The target is a multiphosphoryl transfer protein from Gammaproteobacteria, possibly just one domain of it: MFQLSVQDIHPGQQAGNKEEAIRQVAAALVSAGNVADGYVNGMLAREQQTSTFLGNGIAIPHGTTDTRDQVLKTGVQVFQFPQGVTWGEGQTAYVAIGIAASSDEHLGLLRQLTPRAER

The starting design is an 86-residue minibinder: NNFYITDVGGIPLRIFGKNLAPVIEKMLRMQGVPEAKEYRDKLKEIAEKHGNLEVVQDLLKVIVALVAEDPEEAKRLIEEIIKEYQ

The site on the target includes strands carrying Val78, Val95, Ile97 and Ile99, loops from Met1 to Ser5 and from Leu54 to His62, and a stretch of helix and loop from His106 to Leu113. The binder meets it with three helices and a loop near its N-terminus. All structures and binding outcomes here are computed rather than measured. Each trial makes replacements in the binder and is compared with the best design so far.

Trial 1. With phenylalanine in place of Val64 and histidine in place of Val67, does the binder gain or lose affinity?

Prediction: It loses a great deal. The valines, both in helix 3, lie against the target's Leu110, His62 and Ile99, and the variant has no reliable placement on the target. Two rings may crowd this surface, though neither can be blamed alone.

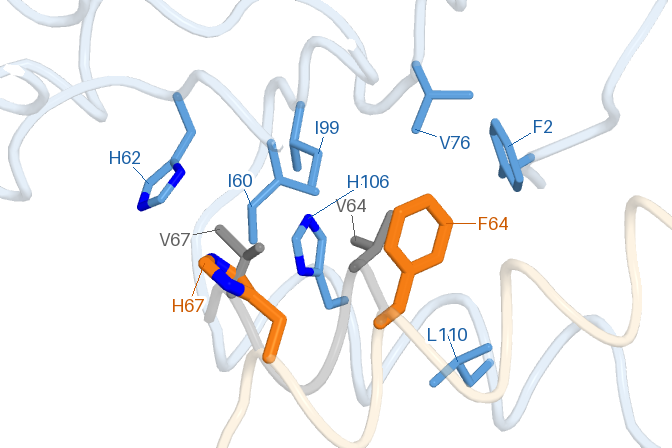
Phenylalanine at 64 and histidine at 67 near the target's His62, Ile99 and Leu110, with old side chains gray, new ones orange and target residues blue. In every panel, a dashed line is a polar contact in that particular model; the text goes by what most predictions agree on, which may be fewer bonds.

Trial 2. How does glutamate in place of Leu77 affect the binder?

Prediction: It probably falls far short of the starting design. Leucine in helix 4 rests on the target's Leu110, whereas glutamate only grazes the target's Met1 as the binder shifts. A charge seems a poor substitute in this hydrophobic contact.

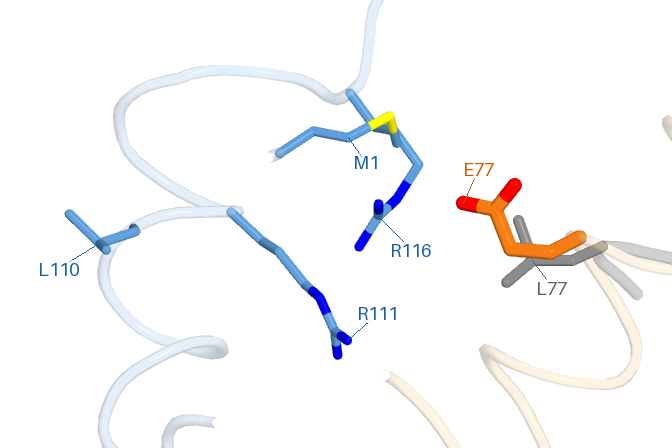
Glutamate at 77 with the target's Met1, Leu110 and Arg111.

Trial 3. Do leucine in place of Asn1 and lysine in place of Val64 damage the interface?

Prediction: Yes, binding likely suffers badly. Asn1, at the binder's tip, hydrogen-bonds to the backbone of the target's Pro82, and Val64 meets the target's Leu110. No convincing complex emerges for the variant. Losing that bond or burying a charge could each be responsible.

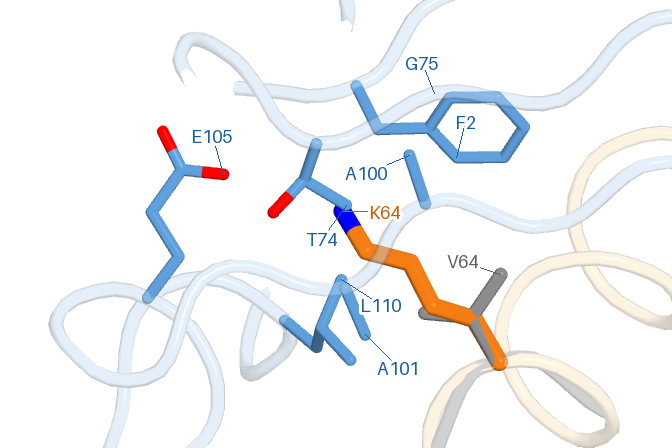
Lysine at 64, overlaid on the earlier complex, near the target's Phe2 and Leu110.

Trial 4. Does methionine in place of Lys61 enhance affinity?

Prediction: No, affinity is comparable, and the starting design is kept. This helix 3 lysine touches the target's Phe2 and hydrogen-bonds to its Gln112 backbone. Methionine keeps Phe2 and adds the target's Leu110 and Leu113, so nonpolar contact may offset the lost bond.

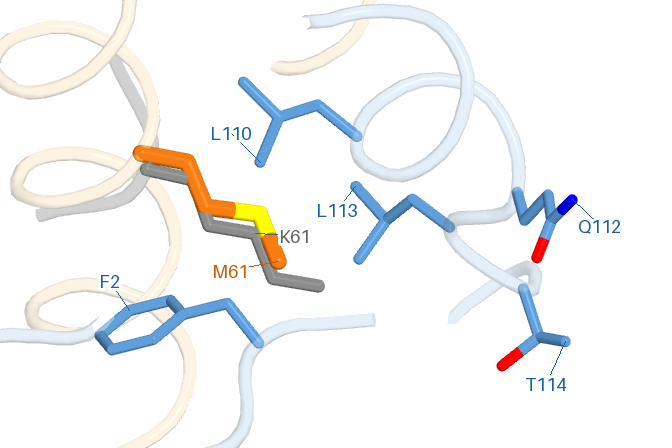
Methionine at 61 with the target's Phe2, Leu110, Gln112 and Leu113.

Trial 5. Is affinity gained or lost with valine in place of Phe3 and tyrosine in place of Glu80?

Prediction: Much is lost. The binder's loop residue Phe3 spans the target's Asn56, Gly57, Ile58, Tyr94 and Val95, while Glu80 in helix 4 leans on the target's Leu113. The variant cannot be placed with confidence. Valine may cover too little of that broad patch, but the tyrosine could also contribute.

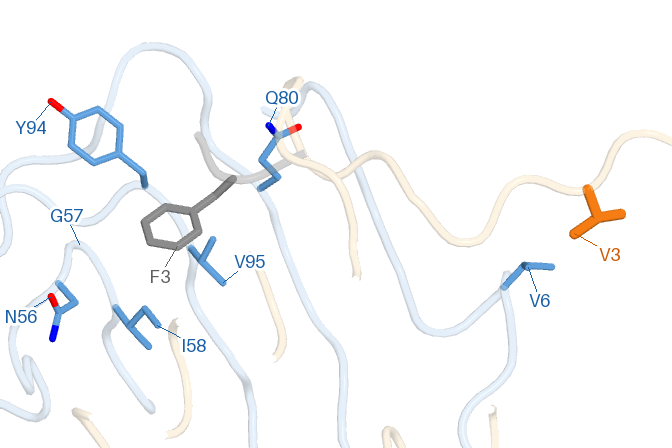
Valine at 3, overlaid on the earlier complex, near the target's Asn56, Ile58, Tyr94 and Val95.

Trial 6. What effect does leucine in place of Glu84 have?

Prediction: The variant probably does far worse. Glu84, late in helix 4, touches the target's Leu113, and with leucine there the binding arrangement becomes uncertain. Leucine would seem a natural partner for Leu113, so the contacts do not explain this result.

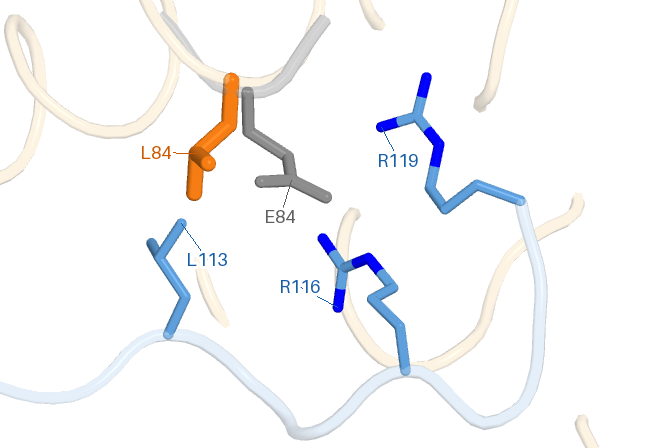
Leucine at 84, overlaid on the earlier complex, near the target's Leu113, Arg116 and Arg119.

Trial 7. Does serine in place of Gln57 harm the interface?

Prediction: No, it likely benefits binding, and this becomes the best design so far. Glutamine in helix 3 touches the target's Gln3 and Leu4 and hydrogen-bonds to Thr114 and the Leu4 backbone. Serine keeps the Leu4 contact and bond, while the binder shifts and its Lys61 reaches the target's Met1. The shorter side chain may let the helix settle more comfortably against the target's N-terminal segment.

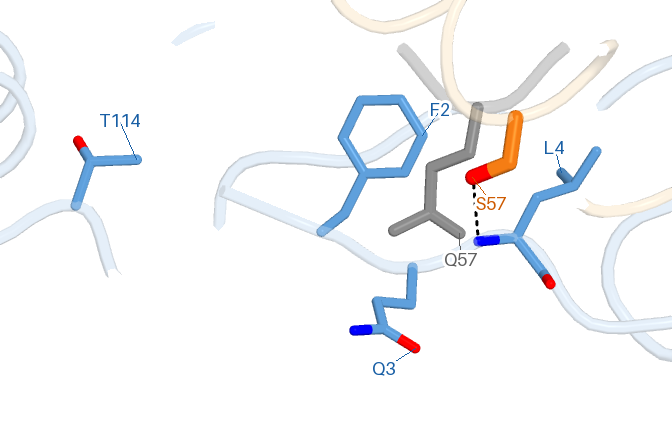
Serine at 57 with the target's Gln3, Leu4 and Thr114.

Trial 8. Is affinity enhanced by tyrosine in place of Ser57?

Prediction: No, it is greatly diminished, and serine stays. Tyrosine still touches the target's Leu4, but now lies against Phe2 and hydrogen-bonds to that residue's backbone instead. The binder moves, parting its Phe16 from the target's Val78 and Ile97, and its Leu53 from Leu4. The ring appears to make local contacts at the expense of the wider fit.

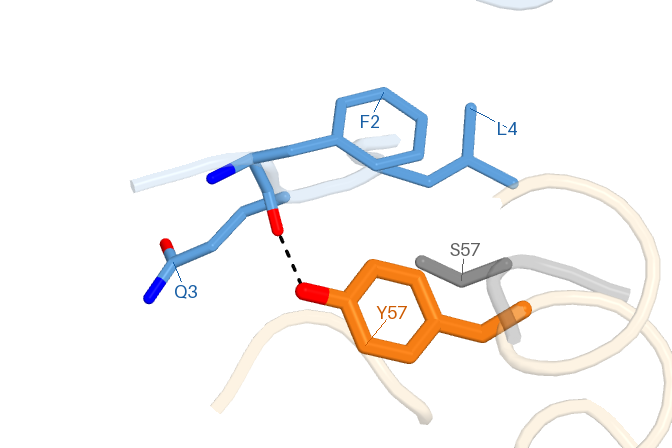
Tyrosine at 57 with the target's Phe2, Gln3 and Leu4.

Trial 9. Does tryptophan in place of Asp70 bring a gain or a loss of affinity?

Prediction: Neither; affinity is conserved, and aspartate is retained. This loop residue forms a salt bridge with the target's Arg111, whereas tryptophan lies on the target's His106 and Leu107. The new packing, along with added contacts from helix 3, may compensate for the charge pair.

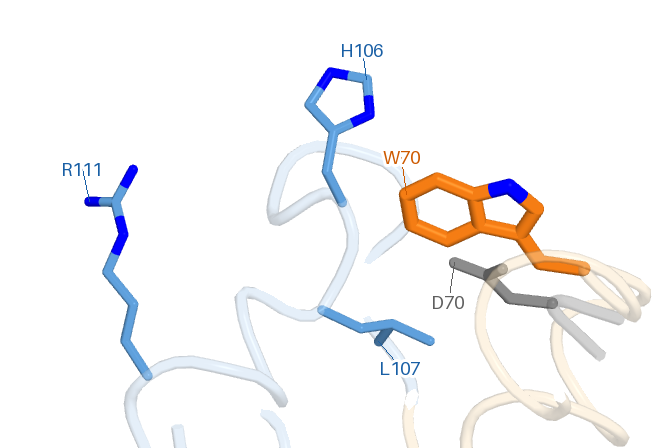
Tryptophan at 70 with the target's His106, Leu107 and Arg111.

Trial 10. How does the binder fare with asparagine in place of Pro22 and methionine in place of Ala68?

Prediction: It probably outperforms the best design so far, and both replacements carry forward. Pro22 in helix 1 only brushes the target's Asn56, and Ala68 in helix 3 hardly reaches the target's Ala101 and Leu107. Asparagine makes firmer contact with Asn56, and methionine extends to the target's Arg68 and Ala101. Both may fill gaps, but their shares cannot be separated.

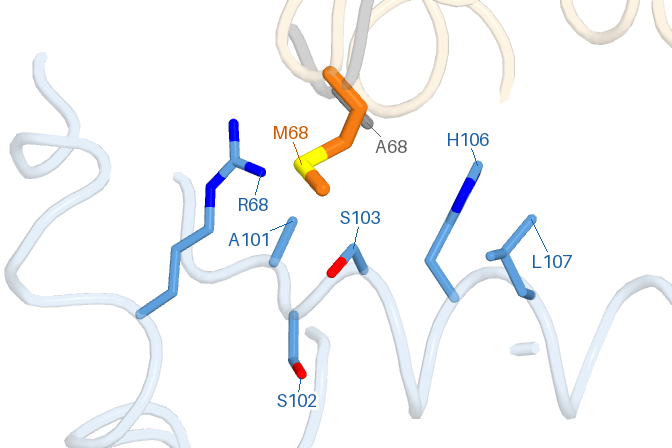
Methionine at 68 with the target's Arg68, Ala101, His106 and Leu107.

Trial 11. Does isoleucine in place of Ser57 damage the interface?

Prediction: No, binding likely holds, though serine is kept. Isoleucine still touches the target's Leu4 but gives up hydrogen bonds to Gln3 and the Leu4 backbone. The binder shifts, gaining contacts through its N-terminal loop and losing some at Phe16 and Leu53. Those bonds thus seem dispensable, and compactness may matter more here than polarity.

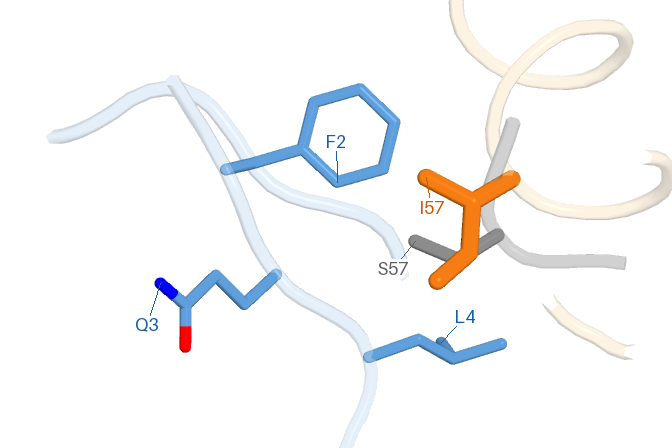
Isoleucine at 57 with the target's Phe2, Gln3 and Leu4.

Trial 12. Does proline in place of Val64 give enhanced affinity?

Prediction: No, it is diminished. Valine now rests on the target's Phe2, while proline meets Thr74 and Ile99 instead. The binder is displaced, with its Phe16 leaving the target's Val78 and its Leu53 leaving Leu4 and Ser5. Proline lacks the backbone hydrogen that a helix uses for bonding, so it may distort helix 3.

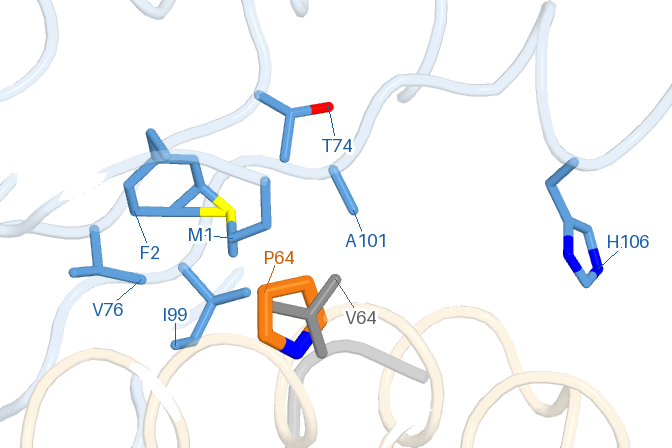
Proline at 64 with the target's Phe2, Thr74 and Ile99.

Trial 13. With tryptophan in place of Tyr4 and tyrosine in place of Phe16, does affinity rise or fall?

Prediction: It falls sharply. The binder's loop residue Tyr4 skims the target's Gln80, and tryptophan finds no lasting contact. Phe16 in helix 1 covers the target's Val78, Val95 and Ile97, but tyrosine meets Ile58 and Val95 in a shifted complex. A hydroxyl may suit this nonpolar patch poorly, although the tryptophan could share the blame.

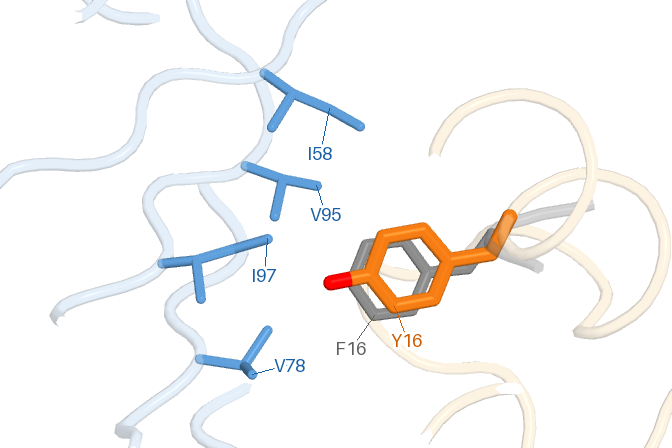
Tyrosine at 16 with the target's Ile58, Val78, Val95 and Ile97.

Trial 14. How does glutamine in place of Glu80 affect the design?

Prediction: It probably matches the best design so far, which is kept. Glutamate makes only glancing contact with the target's Arg116, and glutamine has no consistent partner. The negative charge here seems to add little.

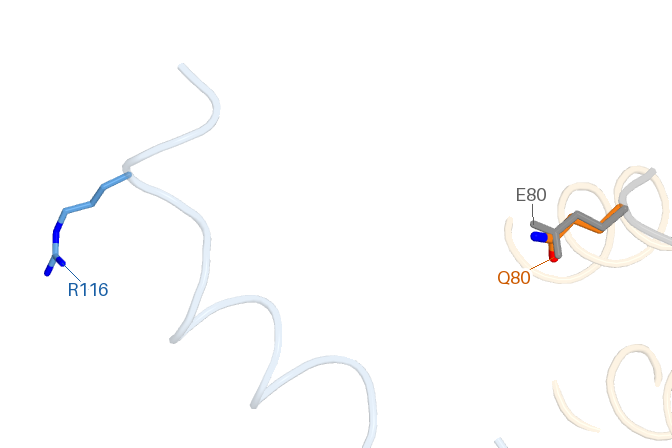
Glutamine at 80 with the target's Arg116.

Trial 15. Is the interface harmed by arginine in place of Glu54?

Prediction: No, binding likely holds, and the replacement is not carried forward. Glutamate in helix 3 just reaches the target's Gln3. Arginine hydrogen-bonds to the target's Thr114 backbone, while the binder's Lys61 loses its bond to Gln3. The two changes may cancel.

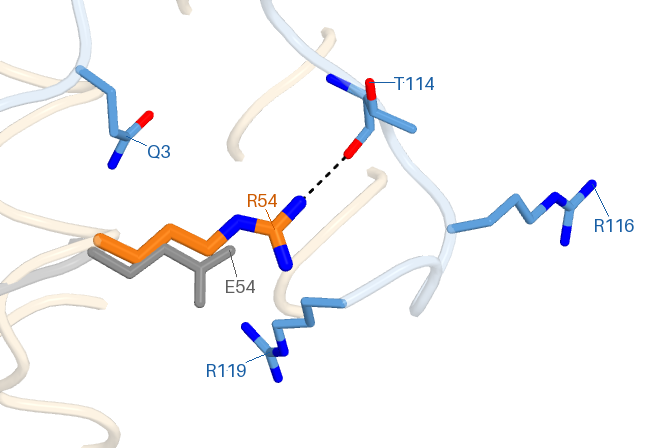
Arginine at 54 with the target's Gln3, Thr114 and Arg116.

Trial 16. Do proline in place of Lys61 and glutamine in place of Glu73 enhance affinity?

Prediction: No, it is severely diminished. Lys61 contacts the target's Met1, Phe2 and Gln3, and Glu73 in helix 4 contacts the target's Leu110. The variant has no dependable bound position. Since methionine is tolerated at 61, helix disruption by proline is a likelier cause than the lost lysine, but glutamine is not tested alone.

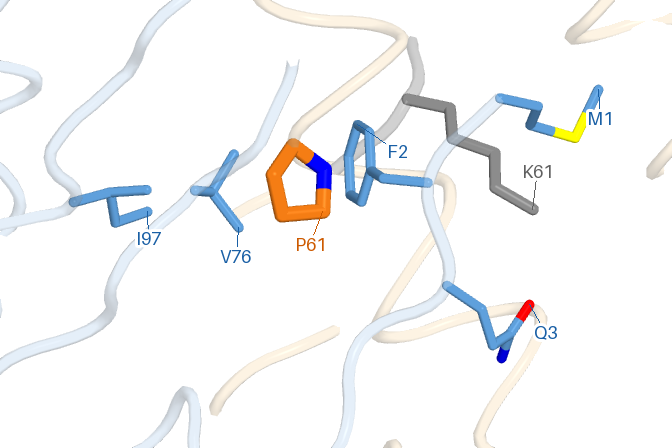
Proline at 61, overlaid on the earlier complex, near the target's Met1, Phe2 and Gln3.

Trial 17. Does valine in place of Ile63 raise or lower affinity?

Prediction: Neither; affinity is conserved, and isoleucine remains. This helix 3 residue lightly touches the target's Ile99, and valine similarly grazes Ile60 and Ile99. Removing one carbon from so loose a contact apparently matters little.

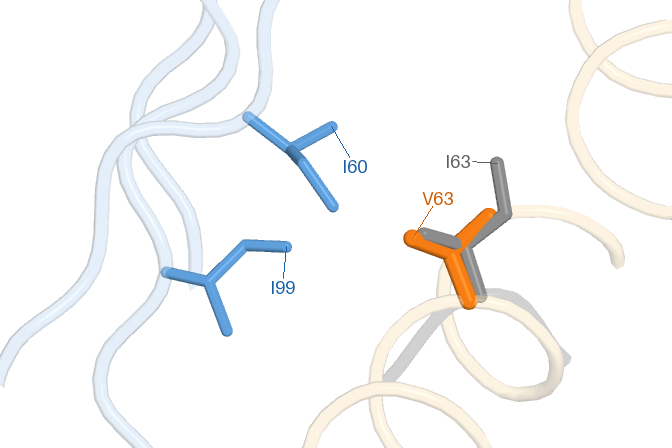
Valine at 63 with the target's Ile60 and Ile99.

Trial 18. What is the effect of glutamine in place of Phe16 and aspartate in place of Glu73?

Prediction: The variant probably underperforms the best design so far. Phenylalanine's hold on the target's Val78, Val95 and Ile97 gives way to faint contact with Ile58 and Val95. Aspartate leaves the target's Leu110 and only skims Leu107 and Gly108, and the binder shifts. Both replacements reduce packing, so either could account for the decline.

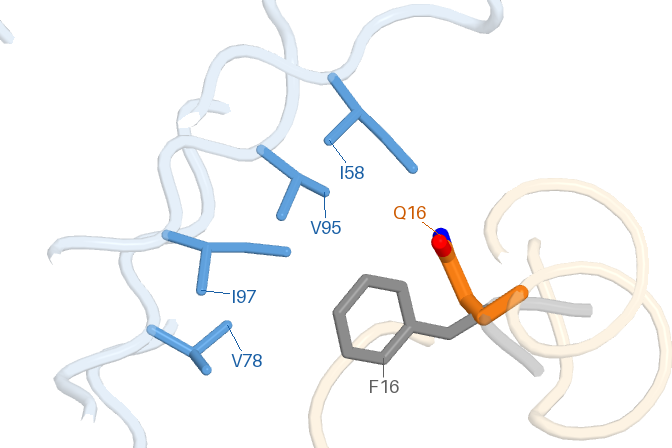
Glutamine at 16 with the target's Ile58, Val78, Val95 and Ile97.

Trial 19. Does phenylalanine in place of Ile11 damage the interface?

Prediction: No, it likely benefits binding, and it is kept. Isoleucine in this binder loop has no sustained contact with the target, whereas phenylalanine reaches the target's Ile9, Val78, Gln80 and Val95. The binder's Ile5 also gains the target's Val6, and its Val8 gains Ile9 and Pro11. The ring seems to extend the hydrophobic cover beside Phe16 and draw the loop in.

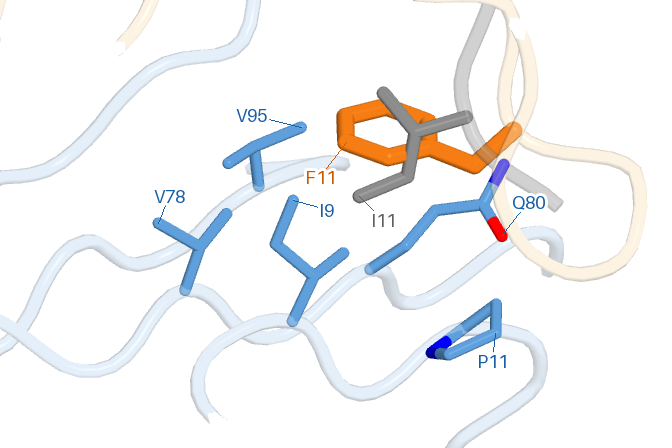
Phenylalanine at 11 with the target's Ile9, Val78, Gln80 and Val95.

The best design overall carries Phe11, Asn22, Ser57 and Met68. It is predicted to bind far better than the starting design, with a confidently modelled interface: NNFYITDVGGFPLRIFGKNLANVIEKMLRMQGVPEAKEYRDKLKEIAEKHGNLEVVSDLLKVIVALVMEDPEEAKRLIEEIIKEYQ

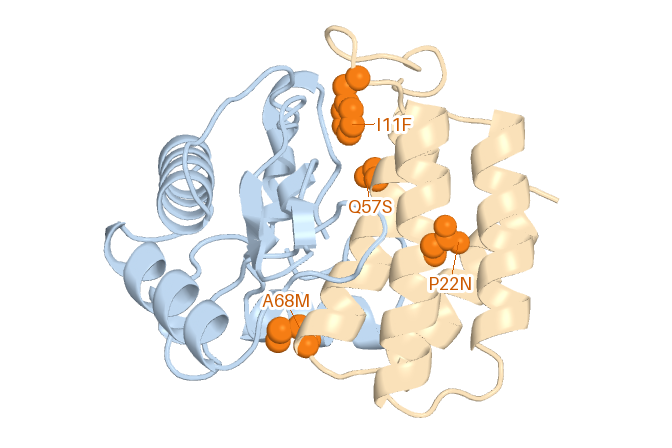
The whole final complex, with the target pale blue, the binder pale orange and side chains that differ from the start as orange spheres.

For this target, the predictions favor broad hydrophobic cover of the strands around Val78, Val95 and Ile97, supplied by phenylalanines at binder positions 11 and 16. Along the target's Phe2 and Leu4, they favor an unbroken helix 3 with a compact residue at 57, a long side chain such as lysine or methionine at 61, and valine at 64. The binder's Leu53 and Leu60 add to that surface, and its Val23 and Met27 cover the target's Leu54, though none of these four is tested. Asparagine at 22 and methionine at 68 are favored as a pair, and helix 4 does best keeping Leu77 and Glu84. Binder positions 54, 63, 70 and 80 each tolerate a replacement.

The predictions argue against tyrosine at 57, proline at 64, glutamate at 77 and leucine at 84. Shrinking Phe3, putting a polar group at 16, proline at 61, and bulk or charge at 64 also look risky, although each appears only alongside another replacement.